Changes to an antibody Fv against a Nocardia DUF6968 family protein

The starting design was an antibody Fv set against a DUF6968 family protein from Nocardia, possibly a single domain of it. Every complex here was modeled, so structures and binding outcomes alike are predictions rather than measurements.

Target: MNAREFGPPLGTRTVATASGSVDVTIGRPRQDSARPRIYLCPYRIGDRADAYAEGIDQVHALMSAIHSVSAILKIPRDWPGN

Starting design: VH: EVKLEESGGGLVQAGGSMKLSCVASGFTFSDFYFNWVRQSPEKGLEWVAEILRKRLGYATHYAESVKGRFSISRDDSRSTVYLQMNNLRAEDTGIYYCTREIPETVRGMDYWGQGTSVTVSS VL: DIVLTQSPASLAVSPGQRATISCRPSESVKVEKNNFLNWFQQKPGQPPKLLIYAASELQSGVPARFTGSGSGTDFSLNIHPMEEDDIAMYFCQQDVQYPLTFGGGTKLEIK

In silico complex, binder last:
């Protein structure tokens, strides 16, 4: 099994949470080579395994990644605006 | 054992409405995408609609021939896919199949139901 | 829309011989290394059944006498040796882009 490659990051931010600070990296949204009608946006939260949000286009996948980070870290829904 | 069971077909007058159901079992319903595909002697196999999973916002896509008239939906708690068909036309006549689509792989539509027959009378 | 042109429309093959069915998409169905071209078998009174996915990958439970090949815009399904159980309609299908489309089908019979 070949893990999906994270690729070059789009950006990184240190996020303050109730349990301390954590680095969040958002990767570049891209077409899924296994399902080309679907887009993936990689994201990494601290030392957790790389994760991939899905979307119907690049923008949707990016927003899905941002929403996933917000949900996992239990921070405001309007993140990354804070 | 994967099962997809369509129901709700039958005879309907042109201009009428009909709702098809597809009840699934034997797999984790919420992980999959679903499609409706219809078959007629005149047009063969014709893709109708797709509904994606929850983390894709349950996004839907439609064949141009049914846009604005048909609506695909799903209820993950009941493991059921629906196709609401409005303003039906003779050209909508056919056997309607429910299919599951495997995400994250190249495999696609790996299982189909037995189909439900829809006849639209003029 | 990607139109899939199948040929022949009908084919009769003697048992033990080779059947070859062609599918030609109007546009390439290849993205990176993957060809998004599938083959389905449909016996009378039954739904389509997946045989081959990604042009050449055999679906679980499908006999090895079925072989898919090709790339881009030119694909073939080969059945060798032909058996009576293989009497069916065969359809190619692309799932690279919306709308998803099917070929017109090939009726395969015993000669």
């Amino acid at each position: 099994m070949n893990a999906r490659e994270f690729g070059p990051p789009l950006g990184t931010r240190t996020v303050a949470t109730a349990s301390g600070s954590v680095d969040v990296t958002i990767g570049r949204p891209r077409q899924d080579s296994a399902r080309p009608r679907i887009y993936l946006c990689p994201y990494r939260i601290g030392d957790r395994a790389d994760a991939y949000a899905e979307g119907i286009d690049q923008v949707h996948a990016l927003m899905s990644a941002i929403h996933s980070v917000s949900a996992i870290l239990k921070i405001p829904r309007d993140w990354p605006g804070n | 054992e994967v099962k997809l069971e369509e129901s709700g077909g039958g005879l309907v007058q042109a201009g009428g409405s009909m709702k098809l159901s597809c009840v699934a079992s034997g797999f984790t319903f919420s992980d999959f995408y679903f499609n409706w595909v219809r078959q007629s002697p005149e047009k063969g196999l014709e893709w109708v609609a797709e509904i994606l999973r929850k983390r894709l916002g349950y996004a839907t896509h439609y064949a141009e021939s049914v846009k604005g008239r048909f609506s695909i939906s799903r209820d993950d708690s009941r493991s059921t896919v629906y196709l609401q068909m409005n303003n039906l036309r003779a050209e909508d006549t056919g056997i309607y199949y429910c299919t599951r689509e495997i995400p994250e792989t190249v495999r696609g539509m790996d299982y189909w139901g037995q189909g439900t027959s829809v006849t639209v009378s003029s | 829309d990607i139109v899939l042109t199948q040929s022949p429309a009908s084919l009769a093959v003697s048992p033990g011989q080779r059947a070859t069915i062609s599918c030609r998409p109007s546009e390439s169905v290849k993205v990176e290394k993957n060809n998004f071209l599938n083959w389905f078998q449909q016996k009378p009174g039954q739904p389509p059944k997946l045989l081959i996915y990604a042009a050449s990958e055999l679906q679980s439970g499908v006999p090895a006498r079925f072989t898919g090949s090709g790339s881009g815009t030119d694909f073939s399904l080969n059945i060798h040796p032909m058996e009576e159980d293989d009497i069916a309609m065969y359809f190619c299908q692309q799932d690279v882009q919306y709308p998803l489309t099917f070929g017109g089908g090939t009726k395969l019979e015993i000669k």

Numbering runs sequentially along each chain, and binder residues are marked VH or VL. The Fv sat around the target loop from S33 to R37. VH E50, VH E101 and VL D95 formed salt bridges with the loop's arginines, while VL V31 and F36 rested against target P36. Beside the loop, VH Y33 met target I38, and CDR-H2 covered target E54 and G55.

Mutant 1. Changing VH Y to L at position 33 and L to R at position 52 made predicted binding far worse. No reliable pose emerged. VH Y33 had rested on target I38, and VH L52 had grazed target I38 and I56, so losing a ring or adding charge beside these hydrophobic residues may have hurt.

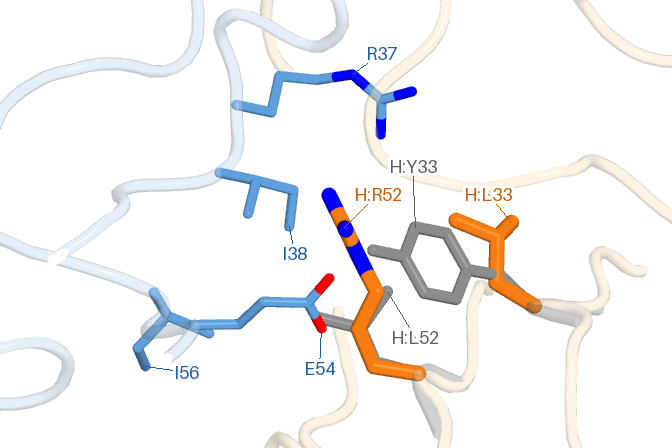
VH Y to L at position 33 and L to R at position 52, overlaid on the earlier pose near target R37, I38, E54 and I56, with old side chains gray, new ones orange and target residues blue. These views use one predicted model apiece and draw its polar contacts as dashes; a bond that most other predictions lack is treated as absent in the text.

Mutant 2. When VH T to S at position 105 and VL Y to A at position 98 were introduced, modeled binding weakened sharply. The complex could not be placed confidently. Serine could in principle keep the VH T105 backbone hydrogen bond to target R35, but alanine could not replace the ring and hydroxyl that VL Y98 offered target R37, making that the likelier loss.

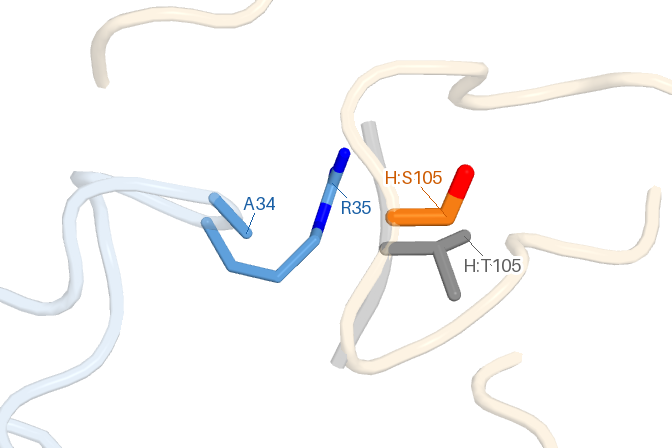
VH T to S at position 105, with target A34 and R35.

Mutant 3. With VL E to R at position 32 and D to G at position 95, binding dropped steeply, per the model. The pose became uncertain. VL E32 had only brushed target S33, whereas VL D95 had a salt bridge to target R35 and a backbone hydrogen bond to R37. Both changes removed negative charge near an arginine-bearing loop.

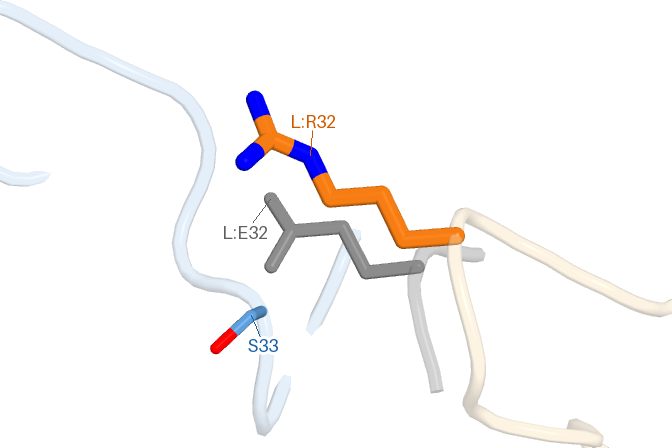
VL E to R at position 32, overlaid on the earlier pose near target S33.

Mutant 4. The binder was modified by VH A to P at position 59 and VL D to K at position 95, and its predicted affinity fell greatly. No dependable pose remained. VH A59 had scarcely reached target I56, so the stronger suspect was the lysine, a positive charge facing target R35 and R37.

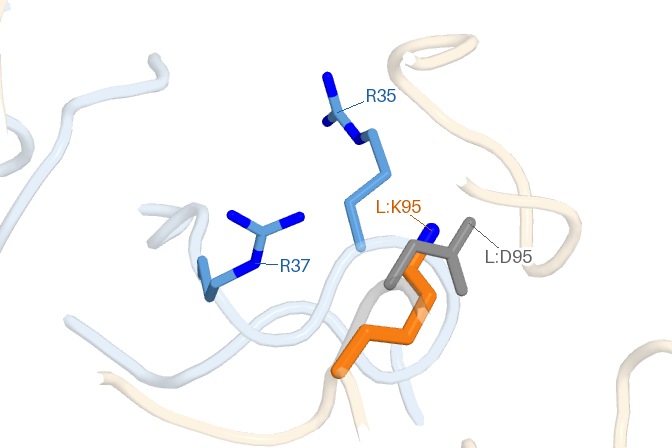
VL D to K at position 95, with target R35 and R37.

Mutant 5. Changing VL N to G at position 34 and D to V at position 95 greatly worsened predicted affinity. The model settled on no clear pose. The changes removed the amide bonded to the target S33 backbone and the acid paired with target R35. VL D95 looked important, though it was never changed alone.

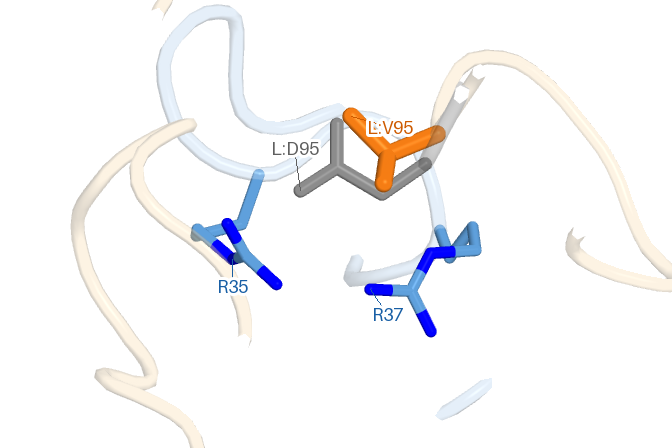
VL D to V at position 95, overlaid on the earlier pose near target R35 and R37.

Mutant 6. When VH T to M at position 105 and VL V to I at position 31 were introduced, modeled binding weakened. The placement was unreliable. The original residues had contacted target R35 and P36 respectively, but those contacts did not explain the result.

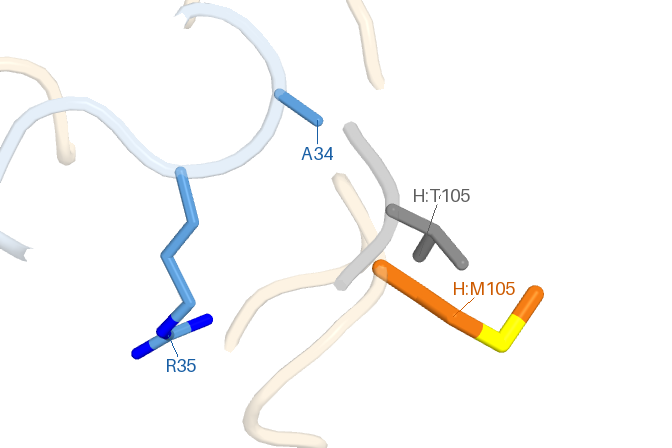
VH T to M at position 105, with target A34 and R35.

Mutant 7. With VH L to I at position 56 and P to A at position 103, binding rose, per the model. VH I56 kept the contacts with target E54 and G55 and also reached target I56. VH A103 made a backbone hydrogen bond to target R35, which proline had only grazed, perhaps because alanine freed the CDR-H3 backbone. Either change could have helped, and both were carried forward.

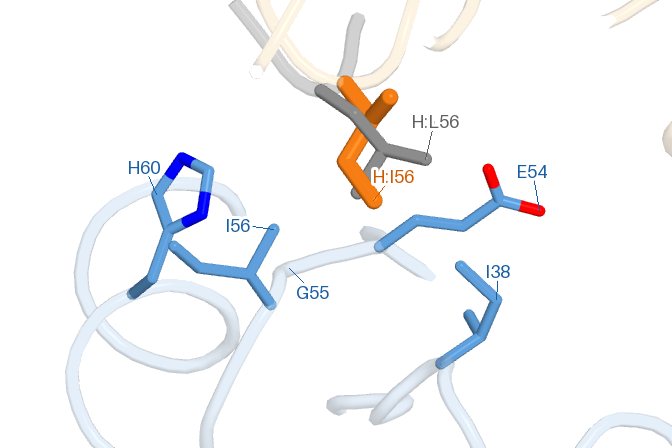
VH L to I at position 56, with target I38, E54, G55, I56 and H60.

Mutant 8. The binder was modified by VL E to D at position 32 and N to I at position 34, and its predicted affinity fell below that of the best design so far. The shorter VL D32 nearly lost contact with target S33, and the nonpolar VL I34 side chain could not hydrogen-bond to that residue's backbone. CDR-L1's hold probably loosened.

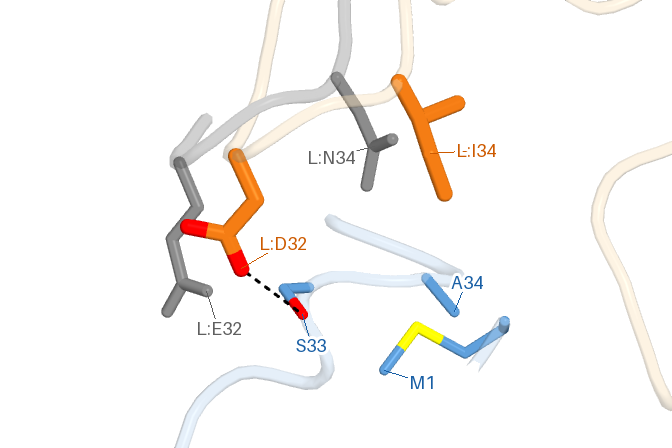
VL E to D at position 32 and N to I at position 34, with target M1, S33 and A34.

Mutant 9. Changing VH T to G at position 105 and VL E to R at position 32 made predicted affinity much worse. No trustworthy pose was found. VH T105 had by now only skimmed target R35, while VL E32 lay against target S33. Reversed charge or a more flexible CDR-H3 could have been responsible.

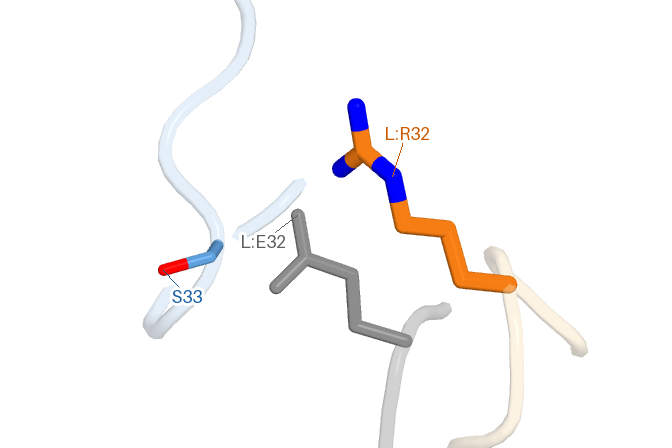
VL E to R at position 32, with target S33.

Mutant 10. When VH Y to N at position 33 and VL Y to L at position 98 were introduced, modeled binding weakened greatly. The pose was left unresolved. Aromatic rings were removed from beside target I38 and R37, and leucine could offer the arginine no side-chain hydrogen bond.

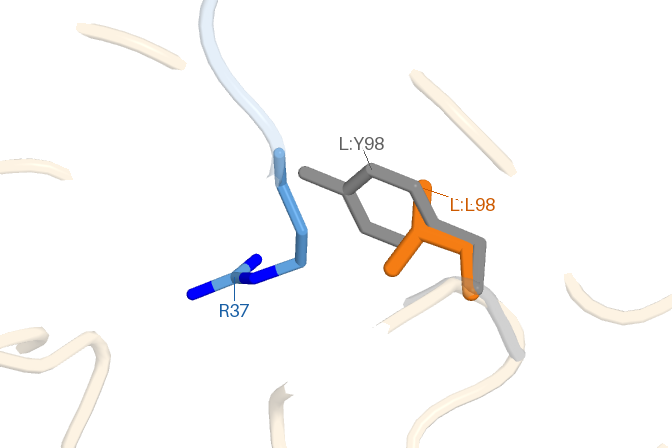
VL Y to L at position 98, overlaid on the earlier pose near target R37.

Mutant 11. With VH V to L at position 106 and VL V to F at position 31, binding held about steady, per the model. VH L106 touched target A34 instead of R35, and VL F31 additionally reached target Q31. VH E101 gained a salt bridge to target R35, but VH A103 lost its hydrogen bond there. Gains and losses seemingly canceled, and neither change was kept.

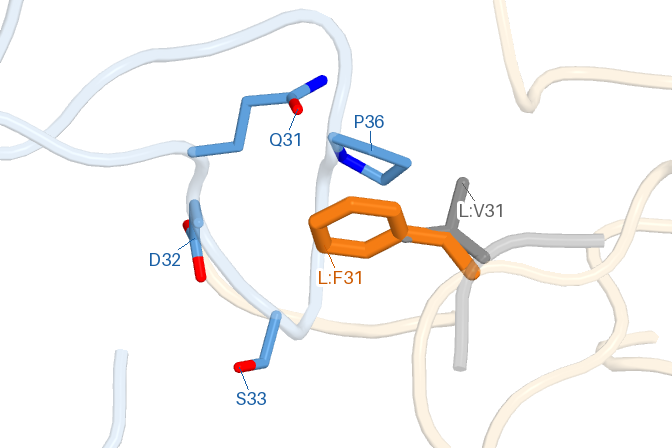
VL V to F at position 31, with target Q31, D32, S33 and P36.

Mutant 12. The binder was modified by VL V to A at position 96 and Y to D at position 98, and its predicted affinity fell sharply. No convincing pose resulted. VL V96 had lain against target P36 and VL Y98 against R37. An acid might seem a natural partner for arginine, but here it apparently could not make up for the lost surface.

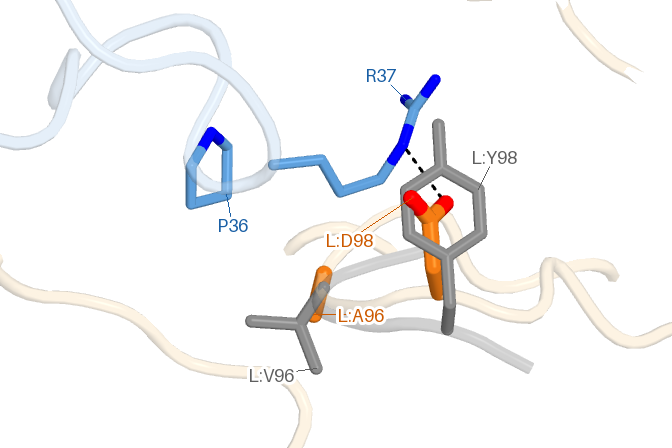
VL V to A at position 96 and Y to D at position 98, with target P36 and R37.

Mutant 13. Changing only VH R to Y at position 53 improved predicted affinity. The arginine had formed a salt bridge with target E54 but sat close to the likewise positive target R35. Tyrosine lay against target E54 and hydrogen-bonded to it, presumably keeping a polar partner without the repulsion. This became the best design so far.

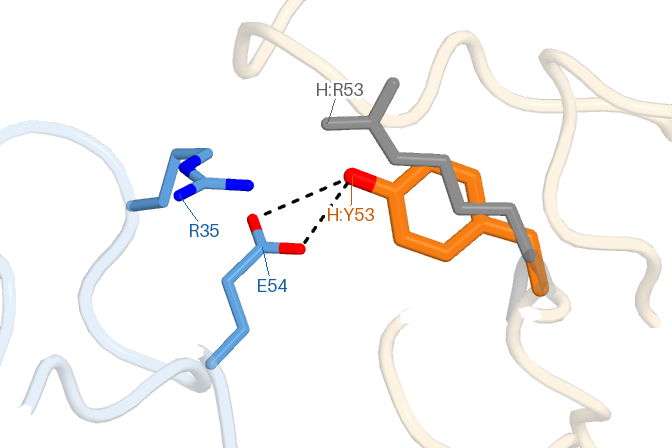
VH R to Y at position 53, with target R35 and E54.

Mutant 14. When VH I to D at position 56 and A to Y at position 103 were introduced, modeled binding weakened severely. The pose could not be trusted. Aspartate put an acid where isoleucine had covered target I38, E54 and G55, and tyrosine may have crowded the backbone contact with target R35.

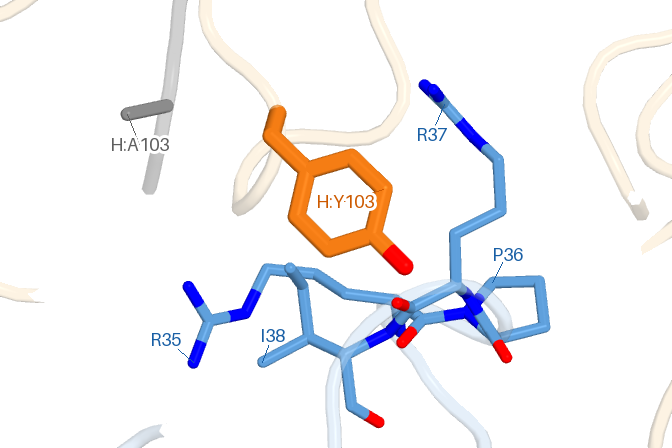
VH A to Y at position 103, overlaid on the earlier pose near target R35, P36, R37 and I38.

Mutant 15. With VL F to L at position 36 and Q to R at position 97, binding dropped, per the model. Leucine kept the contact with target P36 but lost A34, and VL R97, like the glutamine, only grazed target R37. Reduced coverage or added positive charge apparently outweighed gains elsewhere, including a salt bridge from VL D95 to target R37.

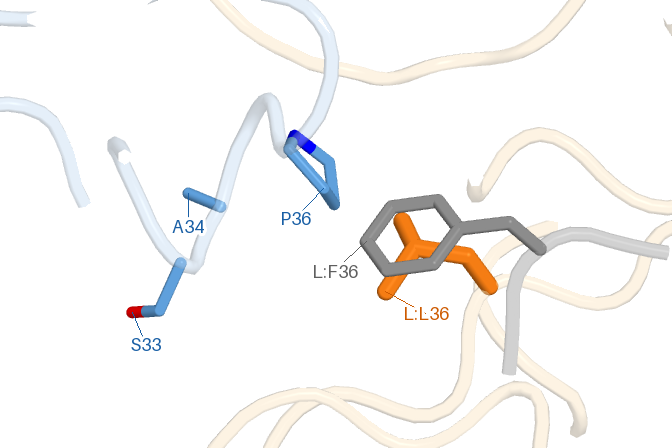
VL F to L at position 36, with target S33, A34 and P36.

Mutant 16. The binder was modified by VH Y to F at position 33 and V to A at position 106, and its predicted affinity rose. VH F33 settled against target I38, which the tyrosine had by then only brushed. VH A106 largely withdrew from target R35, and VL N34 regained its bond to the target S33 backbone. The loop may have seated better, though neither change was isolated. Both were kept.

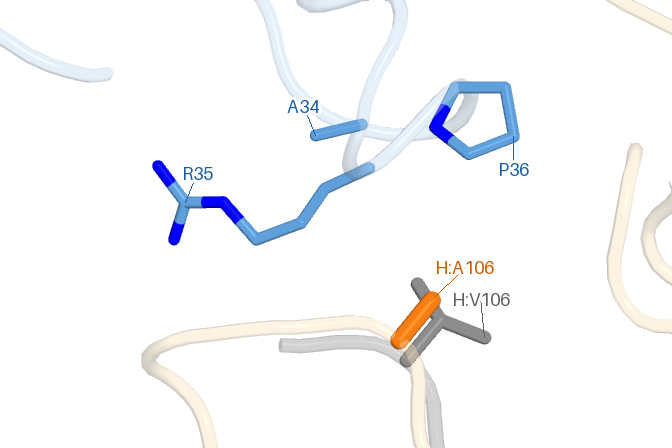
VH V to A at position 106, with target A34, R35 and P36.

Mutant 17. Changing VH Y back to R at position 53 worsened predicted affinity. The salt bridge to target E54 returned, but so did the like-charge approach to target R35, and VH I56 lost contact with target I38. This supported the reading of mutant 13, and tyrosine stayed.

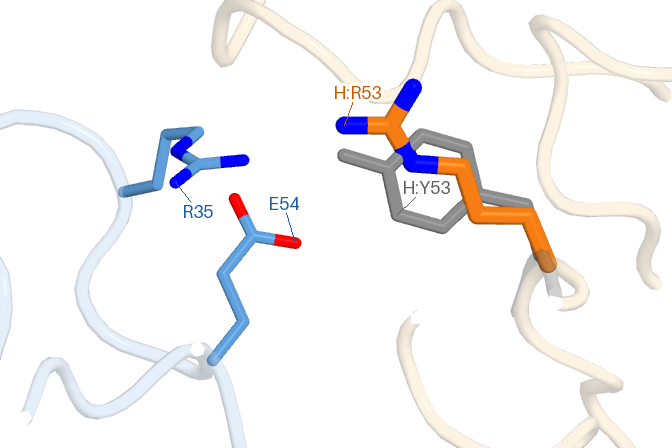
VH Y to R at position 53, with target R35 and E54.

The best design overall was mutant 16, which had a confidently modeled interface and was predicted to bind far better than the start. It carried VH F33, Y53, I56, A103 and A106, with VL unchanged.

Final design: VH: EVKLEESGGGLVQAGGSMKLSCVASGFTFSDFFFNWVRQSPEKGLEWVAEILYKRIGYATHYAESVKGRFSISRDDSRSTVYLQMNNLRAEDTGIYYCTREIAETARGMDYWGQGTSVTVSS VL: DIVLTQSPASLAVSPGQRATISCRPSESVKVEKNNFLNWFQQKPGQPPKLLIYAASELQSGVPARFTGSGSGTDFSLNIHPMEEDDIAMYFCQQDVQYPLTFGGGTKLEIK

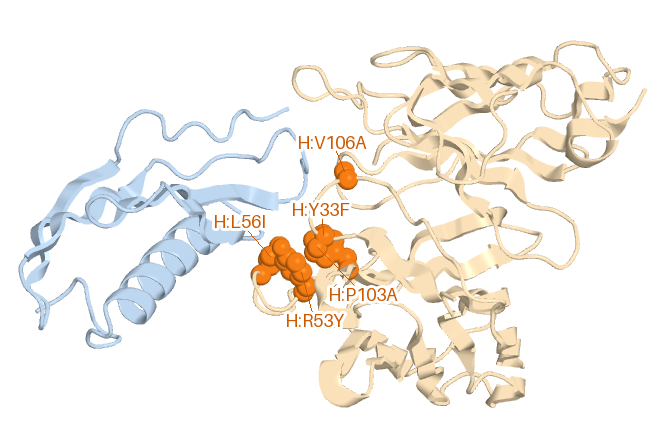
The final complex, with the target pale blue, the binder pale orange and side chains that differ from the start as orange spheres.

The predictions favored surrounding target R37 with acids at VH 50 and 101, tyrosine at VL 98, leucine at VL 100 and a backbone bond from aspartate at VL 95. Along the rest of the loop, they favored VL E32 and N34 at target S33, hydrophobic VL F36 and V96 at target P36, and small residues at VH 103 and 106 near target R35. Beside the loop, they favored phenylalanine at VH 33 and isoleucine at VH 56 against target I38, with tyrosine at VH 53 and arginine at VH 55 meeting target E54.

They disfavored positive charge near the target's arginines, loss of the rings at VH 33, VL 36 or VL 98, and replacement of VL D95 or VH T105. Most of these preferences came from paired changes and remain inferences; only tyrosine over arginine at VH 53 was tested alone.